Minibinder design against a bacterial putative pre-16S rRNA nuclease

The target is a bacterial protein annotated as a putative pre-16S rRNA nuclease, and the sequence used may be a single domain of it.

Target sequence: MTGYIILDNFTKYNKKNLLAIDYGQKVIGLALFCPGRDPFPLPAGRIINKDEDQVIKDLQSFIDEEFVEVIILGIPHLLDGTVTKMTIKMLDFGTNLKANFPTLEVVYQDETLTTFEAEDRMKKDPRYNFKVNPKEIDALSAVIILEDFIGKK

The binder is a 70-residue miniprotein with three helices.

Starting binder sequence: MSEKREKYFKKARERIGPLFYEAKSLEELEAIANRFLRQAIESGNPDKIEAIKELYEEVKEEFLKLLKNQ

Co-folded model of the target and the binder:
Amino acid sequence: MTGYIILDNFTKYNKKNLLAIDYGQKVIGLALFCPGRDPFPLPAGRIINKDEDQVIKDLQSFIDEEFVEVIILGIPHLLDGTVTKMTIKMLDFGTNLKANFPTLEVVYQDETLTTFEAEDRMKKDPRYNFKVNPKEIDALSAVIILEDFIGKK
Amino acid sequence: MSEKREKYFKKARERIGPLFYEAKSLEELEAIANRFLRQAIESGNPDKIEAIKELYEEVKEEFLKLLKNQ
Repeated sequence: MTGYIILDNFTKYNKKNLLAIDYGQKVIGLALFCPGRDPFPLPAGRIINKDEDQVIKDLQSFIDEEFVEVIILGIPHLLDGTVTKMTIKMLDFGTNLKANFPTLEVVYQDETLTTFEAEDRMKKDPRYNFKVNPKEIDALSAVIILEDFIGKK
Repeated sequence: MSEKREKYFKKARERIGPLFYEAKSLEELEAIANRFLRQAIESGNPDKIEAIKELYEEVKEEFLKLLKNQ
């Protein structure tokens, strides 16, 4: 027996088109990845979060164009497990996603402090001139959600 | 082919084309196509539906040629 394979998300979702969503109050960040096809997750822009019906329409267009099969929605948790108002809003958004995209799988990913990690990454990366770029931070946060999702065992 | 259908064909080739080229049988090719057709039909997107069908027929033709060379 060549080893005992533990089903991780890279294997479970291999060759599926994944969309990670970083749901923010003002802006929703997007990232795409197909494990086993793409070398790494890529930022995929952002959507203005002003009207949830319009957000759903924008997502439907994006999902159609990119052949998305699985949505990974980042959900922050406090260290003690306490649920915040923002966490509740993000869970409500997840319910709305499932209702509007019934053929898609929606998976939650625990992502506390993804914005902080994105800022730190930009400050250490020559591709971002070692500076935080407010226009790209939300999409990079979605990339981090995807990286955590596929890298966890 | 309409401009919108051509857009979806290019995207289908990019996003699902590699899955088709890994298929080992006609049954697998058809299953891949149906996997994405289900979503396109439910979204009510006729240009995407036709793009998926067109890509499937192109790949199927290539696959059948390989079988004849065996």

The site on the target centers on the end of a helix and the loop after it, from D64 to E69, where the aromatic ring of F67 sits among acidic side chains. Neighboring loops contribute K15, N17, R37, T103 and L104. All structures and outcomes here are in silico predictions from a model, and none has been measured.

Each candidate carries one or more swaps in the template, meaning the best design so far, and is compared with that template. Swaps always refer to binder residues.

Candidate 1. A12->I/I16->Y/L19->Q is strongly disfavored by the calculation. All three positions lie on helix 1 of the binder, where A12 and I16 rest against target F67 and L19 lies along target K15. The variant has no reliable docked pose, so its new contacts are unknown. Two larger side chains may crowd the F67 ring, and glutamine offers a less hydrophobic surface than leucine, but the loss cannot be assigned to any one swap. The starting design remains the template.

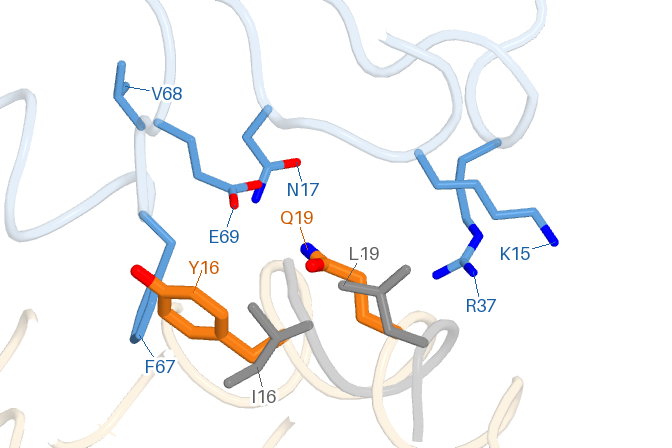
L19->Q and I16->Y near target K15, N17 and F67, with the variant laid onto the template's pose; old side chains are gray, new ones orange and target residues blue. These views use one predicted model apiece and draw its polar contacts as dashes; only those that persist from model to model count as bonds in the text.

Candidate 2. I16->V is predicted to weaken binding. Isoleucine at this helix 1 position touches target F67, and with valine the model cannot place the binder confidently. Valine keeps the branched, hydrophobic character but is a carbon shorter, which suggests that the full reach of isoleucine is needed to meet the ring. I16 stays.

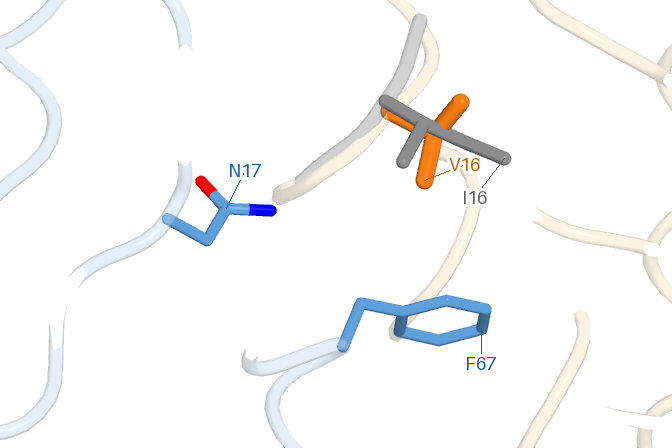
I16->V beside target N17 and F67.

Candidate 3. R15->F ranks worse than the template. Binder R15, on helix 1, forms a salt bridge with target E66, hydrogen bonds to the E66 backbone and to N17, and lies against E66 and F67. No dependable pose emerges for the variant. Phenylalanine could in principle pack with F67, but it has no charge and no side-chain hydrogen bond donors, so it probably cannot take over the polar work of arginine. The swap is dropped.

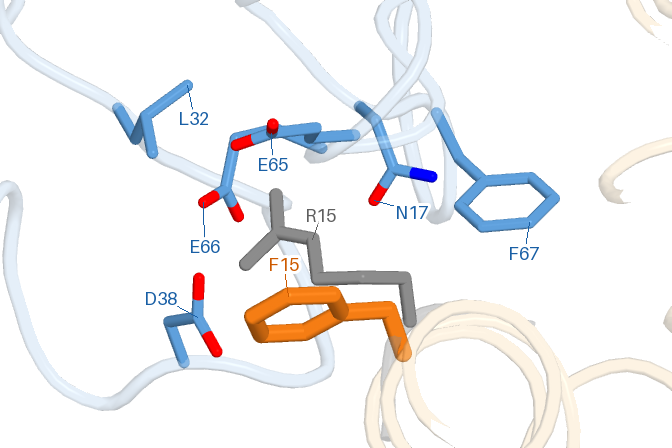
R15->F near target N17, E66 and F67, with the variant laid onto the template's pose.

Candidate 4. E42->Q is predicted to be beneficial. This helix 2 position sits at the edge of the interface, where glutamate touches target T103. Glutamine keeps that contact and also reaches target P102. The two side chains are almost the same size, so a plausible explanation is the removal of a negative charge, both from beside an uncharged stretch of loop and from a binder facing a largely acidic site. This candidate becomes the template.

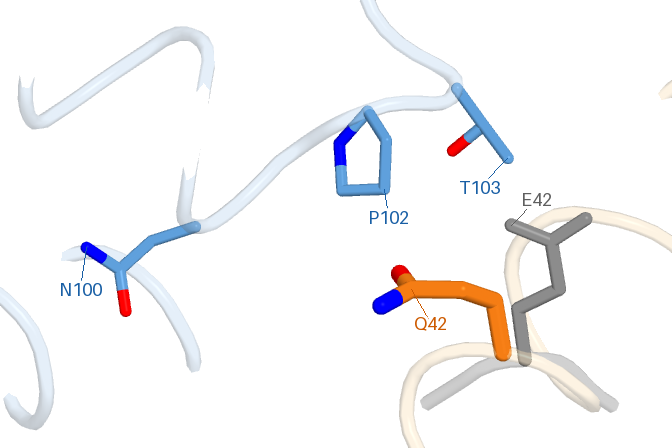
E42->Q beside target N100, P102 and T103.

Candidate 5. R15->Y is predicted to be very harmful. In the current template, binder R15 pairs with target E66, bonds to its backbone and leans on F67, while its own backbone hydrogen bonds to target N17 and R37. The tyrosine variant cannot be docked with confidence. A hydroxyl can donate a hydrogen bond, but on a rigid, neutral ring it seems a poor substitute for the charged tip of arginine. The template keeps R15.

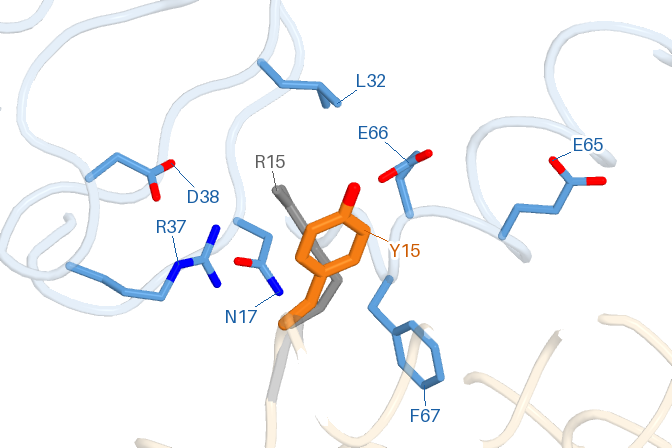
R15->Y near target N17, R37, E66 and F67, with the variant laid onto the template's pose.

Candidate 6. The calculation disfavors Q39->M. On helix 2, Q39 hydrogen bonds to the backbone of target V68 and touches L104. Methionine gives up the hydrogen bond and lies against target E69 and L104. The packing offered by this long, flexible side chain apparently does not make up for the lost polar contact, and the swap is not kept.

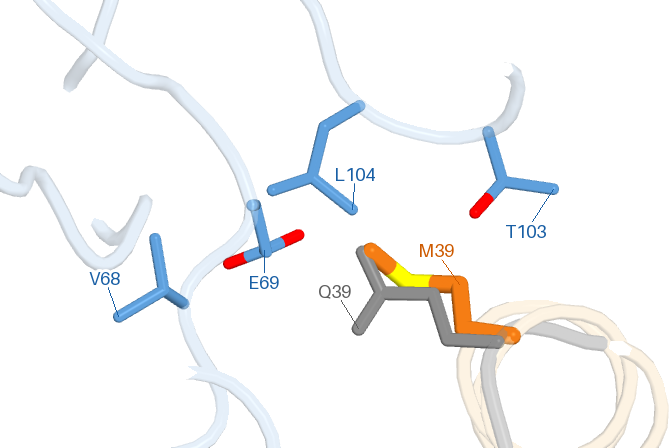
Q39->M among target V68, E69, T103 and L104.

Candidate 7. With F36->H, binding is predicted to weaken. F36, on helix 2, packs against target F67 and E69, and histidine touches the same residues. Elsewhere, binder E22 gains a packing contact with target K15, while binder N45 loses its hydrogen bond to target D64. The smaller, more polar imidazole is probably a less effective cover for F67 than a phenyl ring, even though the partners are unchanged. F36 is retained.

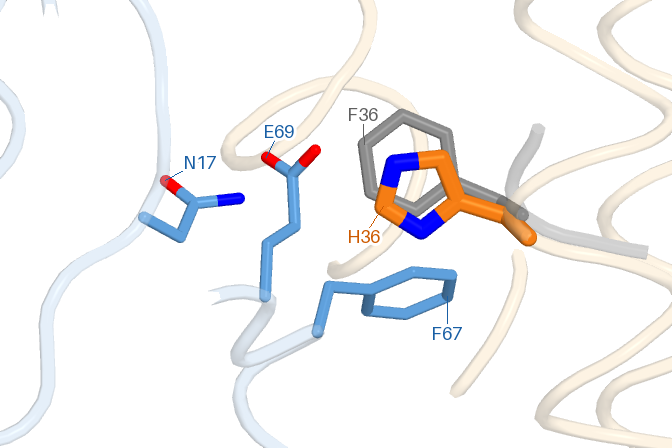
F36->H beside target N17, F67 and E69.

Candidate 8. K48->A ranks far worse. From helix 3, K48 makes a salt bridge with target D64, hydrogen bonds to its backbone, and runs alongside both D64 and F67. The alanine variant yields no trustworthy pose. Lysine suits this spot because its hydrocarbon stem can flank the aromatic ring while its amine meets the acidic end of the target helix. A methyl group can do neither, which likely explains the size of the loss. The template is unchanged.

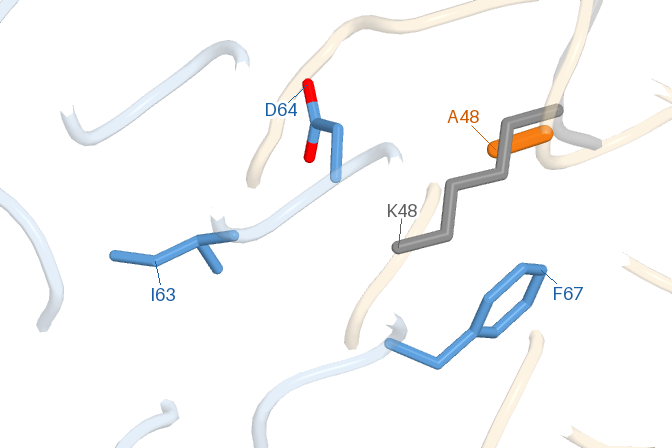
K48->A near target I63, D64 and F67, with the variant laid onto the template's pose.

Candidate 9. R15->L is predicted to be strongly deleterious. Leucine still packs against target E66 and F67 and keeps the backbone hydrogen bond to target R37, but the binder shifts on the target. The salt bridge with E66 is gone, as are the hydrogen bonds to the E66 backbone and N17. Removing arginine also takes a positive charge away from the similarly charged R37, yet any such relief appears small beside what is lost. Hydrophobic contact alone seems insufficient here, and R15 stays.

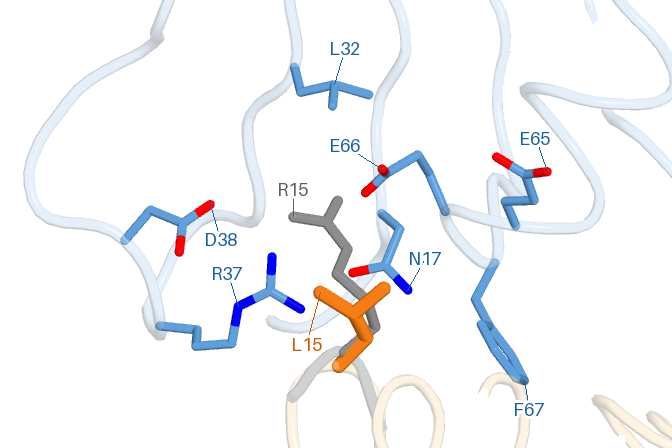
R15->L among target N17, R37, E66 and F67.

Candidate 10. Q39->I is predicted to strengthen binding. Isoleucine loses the hydrogen bond from glutamine to the backbone of target V68 and packs against target E69 and L104. These are the same partners that methionine has in candidate 6, so the contacts alone do not explain the opposite outcomes. One possibility is that a compact, branched side chain fits the space better and has less flexibility to lose on binding. The swap joins Q42 in the template.

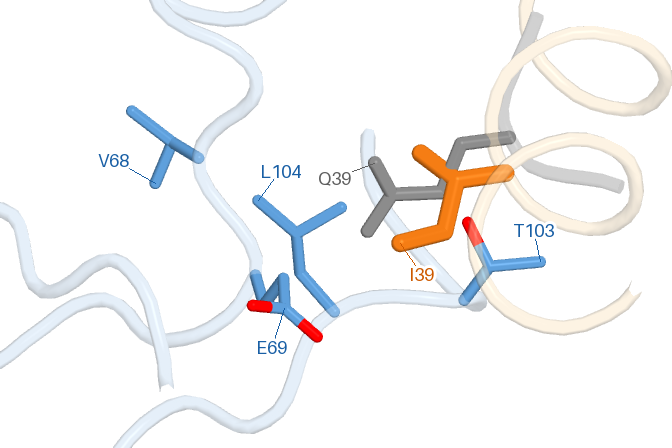
Q39->I among target V68, E69, T103 and L104.

Candidate 11. F36->Y is heavily disfavored by the calculation. Tyrosine preserves the packing against target F67 and E69 and adds a hydrogen bond to E69. Binder R15 also picks up a hydrogen bond to target N17, but binder R35 loses its bond to the backbone of target K15. The hydroxyl may be costly to bury, or may disturb the neighboring R35, though the contacts do not fully account for so large a drop. An added hydrogen bond is no guarantee of a better design, and the template keeps F36.

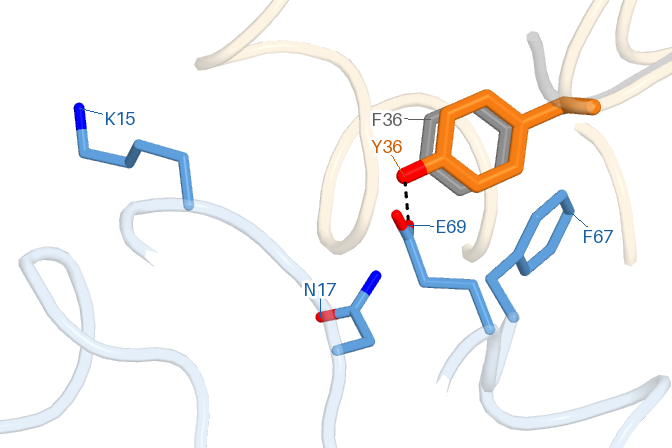
F36->Y beside target K15, N17, F67 and E69.

Candidate 12. Y8->D is predicted to weaken binding sharply. In the template, this helix 1 tyrosine rests on target D64. Aspartate makes no persistent contact with the target, and binder K11 also loses touch with target F67. The swap removes a broad packing surface and puts a negative charge near target D64 and E65, and both effects probably contribute. It is discarded.

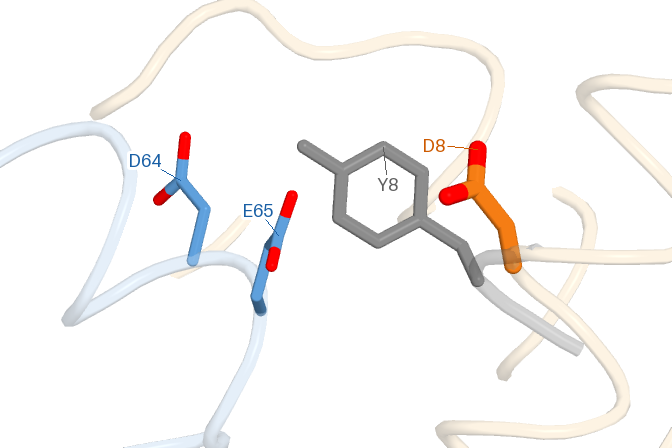
Y8->D near target D64 and E65.

Candidate 13. R15->N ranks far below the template. Binder R15 supplies a salt bridge to target E66, a hydrogen bond to its backbone, and packing against E66 and F67. With asparagine, the model finds no convincing placement. An amide can hydrogen bond, but this one is short and neutral, so polarity without the length and charge of arginine does not seem to be enough. R15 remains.

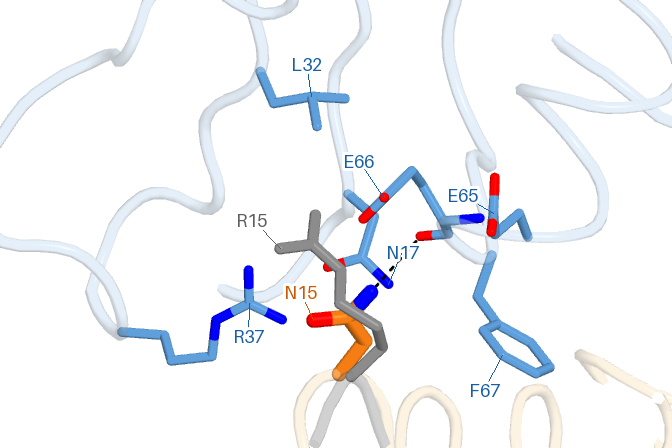
R15->N near target N17, R37, E66 and F67.

Candidate 14. Q42->A is predicted to be helpful. Alanine still touches target T103 but no longer reaches P102. The P102 contact gained in candidate 4 therefore looks dispensable, and both results fit the idea that this position does better without a negative charge. Alanine is also a good helix former and needs no polar group to shed water at the interface, either of which could explain its edge over glutamine. A42 is carried forward with I39.

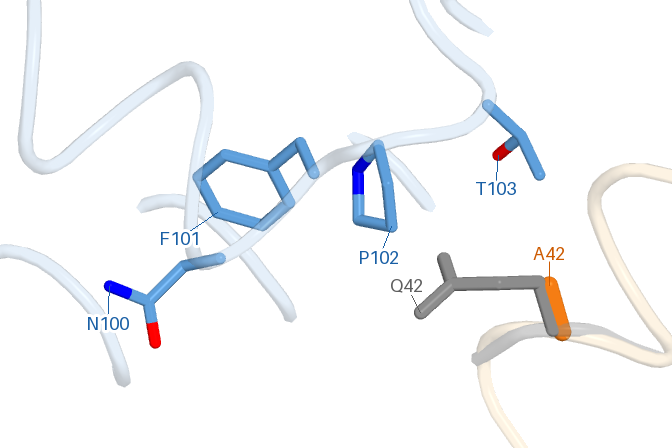
Q42->A beside target P102 and T103.

Candidate 15. A12->G/I41->E/F63->V is favored by the calculation. On helix 1, A12 packs against target F67, whereas glycine only grazes it, and binder K11 loses its F67 contact as well. Position 41 on helix 2 and position 63 on helix 3 have no lasting contact with the target before or after. The contacts thus offer no explanation for the gain. The binder's helices may settle a little differently, but no swap is tested alone and none can be credited. All three enter the template.

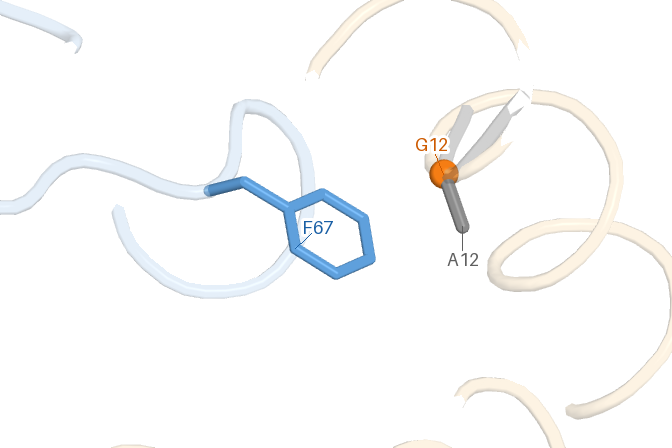
A12->G beside target F67.

Candidate 16. The calculation strongly disfavors R15->K. Arginine holds its salt bridge and backbone hydrogen bond to target E66 while lying against F67, and the lysine variant has no well-defined pose. Since lysine keeps the positive charge, charge alone appears insufficient. The flat guanidinium group of arginine reaches farther and has more hydrogen bond donors, which may let it engage the side chain and backbone of E66 together. The template keeps R15.

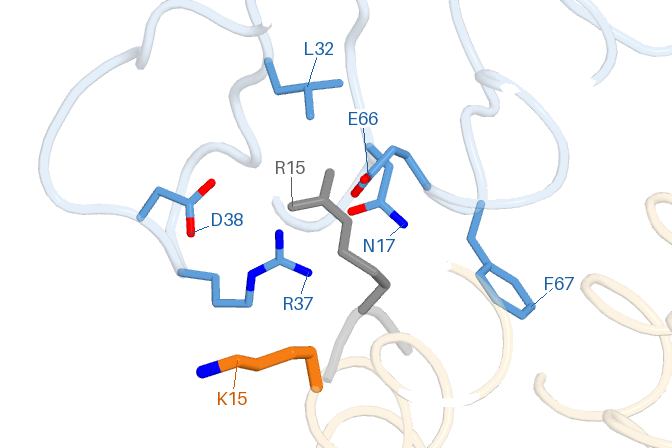
R15->K near target N17, R37, E66 and F67, with the variant laid onto the template's pose.

Candidate 17. R35->I is predicted to be highly deleterious. From helix 2, R35 ties two parts of the target together through a salt bridge with E69 and a hydrogen bond to the backbone of K15. The variant cannot be positioned reliably. Isoleucine can form neither interaction, so a side chain that suits binder position 39, one helical turn away, seems ill matched to these polar partners. The swap is not adopted.

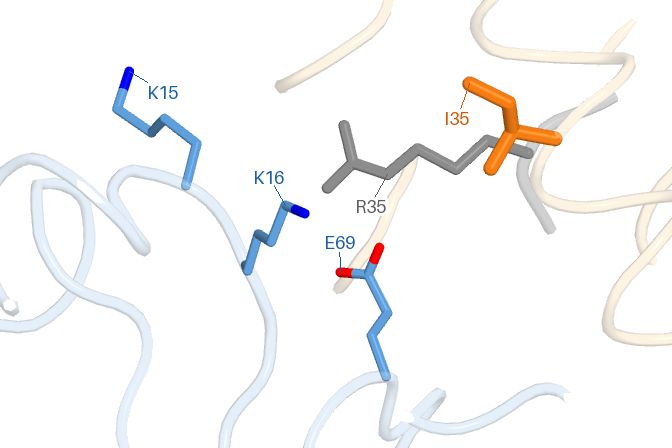
R35->I near target K15, K16 and E69, with the variant laid onto the template's pose.

Candidate 18. F36->M ranks much worse. Where phenylalanine packs against target F67 and E69, methionine holds no steady contact with the target. The binder moves to a different pose, and the salt bridge between binder E22 and target K15 is lost. Taken with the histidine and tyrosine results, this suggests that the position needs both the flat shape and the nonpolar character of a phenyl ring. F36 stays.

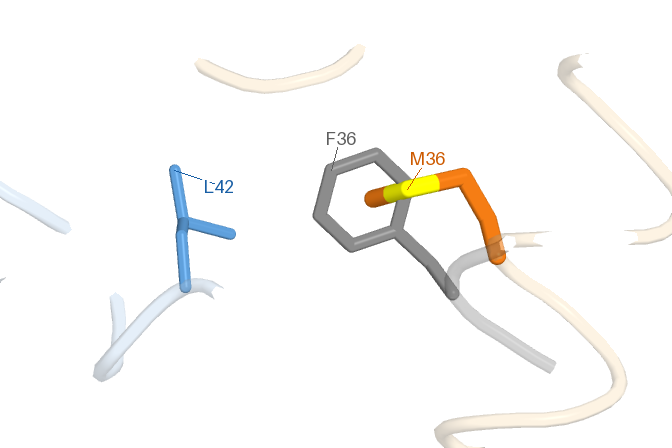
F36->M with target L42, with the template binder laid onto the variant's pose.

Candidate 19. E22->V is predicted to weaken binding greatly. E22, on helix 1, forms a salt bridge with target K15, and the valine variant gives no credible docked structure. Valine is short, uncharged and a poorer helix former. The likeliest cause is the loss of a charge pair that helps fix this side of the interface. The template keeps E22.

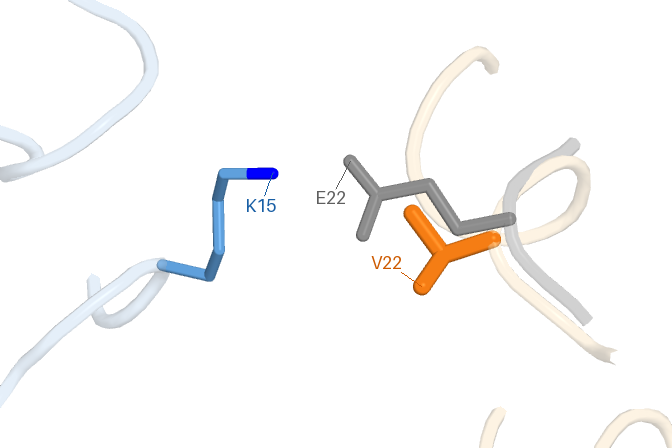
E22->V near target K15, with the variant laid onto the template's pose.

The best design overall is candidate 15, which differs from the start by A12->G/Q39->I/I41->E/E42->A/F63->V. It ranks far better than the starting design, and its interface is predicted with confidence.

Final binder sequence: MSEKREKYFKKGRERIGPLFYEAKSLEELEAIANRFLRIAEASGNPDKIEAIKELYEEVKEEVLKLLKNQ

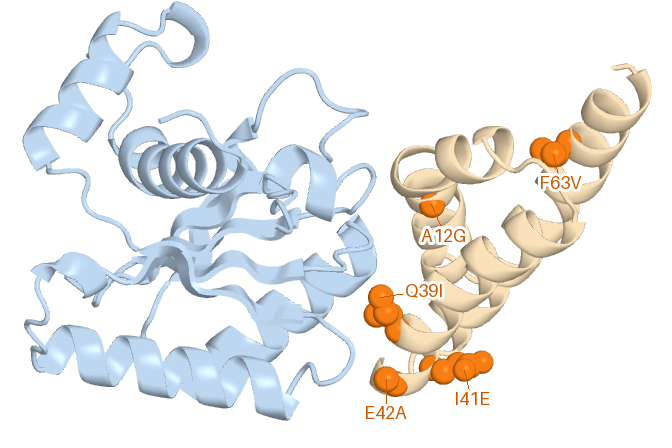
The whole final complex, with the target in pale blue, the binder in pale orange and the side chains that differ from the start as orange spheres.

For this target, the predictions favor a hydrophobic cradle for F67 surrounded by well-placed charges. Binder I16 and F36 line the cradle, along with the untested I52 and the stems of R15 and K48. Position 16 does better with isoleucine than with the shorter valine, and position 36 prefers phenylalanine to histidine, tyrosine or methionine. Around the cradle, the favored pairings are binder R15 with target E66, binder K48 with target D64, binder R35 with target E69 and the K15 backbone, and binder E22 with target K15. Position 15 appears to need arginine specifically, since aromatic, aliphatic, amide and even lysine replacements all rank lower. Binder Y8 provides packing against target D64 and E65, while binder K7 and K11 add salt bridges to target E65 and E66 that are not tested here.

The clearest room for predicted improvement is on helix 2, facing the target's E69 and its T103 to L104 loop. There the calculation favors a branched isoleucine at position 39 over glutamine or methionine, and a small, neutral alanine at position 42. Glycine at position 12 is accepted in combination with E41 and V63, though its own effect is unknown. The predictions argue against trading the tested salt bridges for neutral side chains, placing an acid at position 8 or 42, and making the ring at position 36 more polar.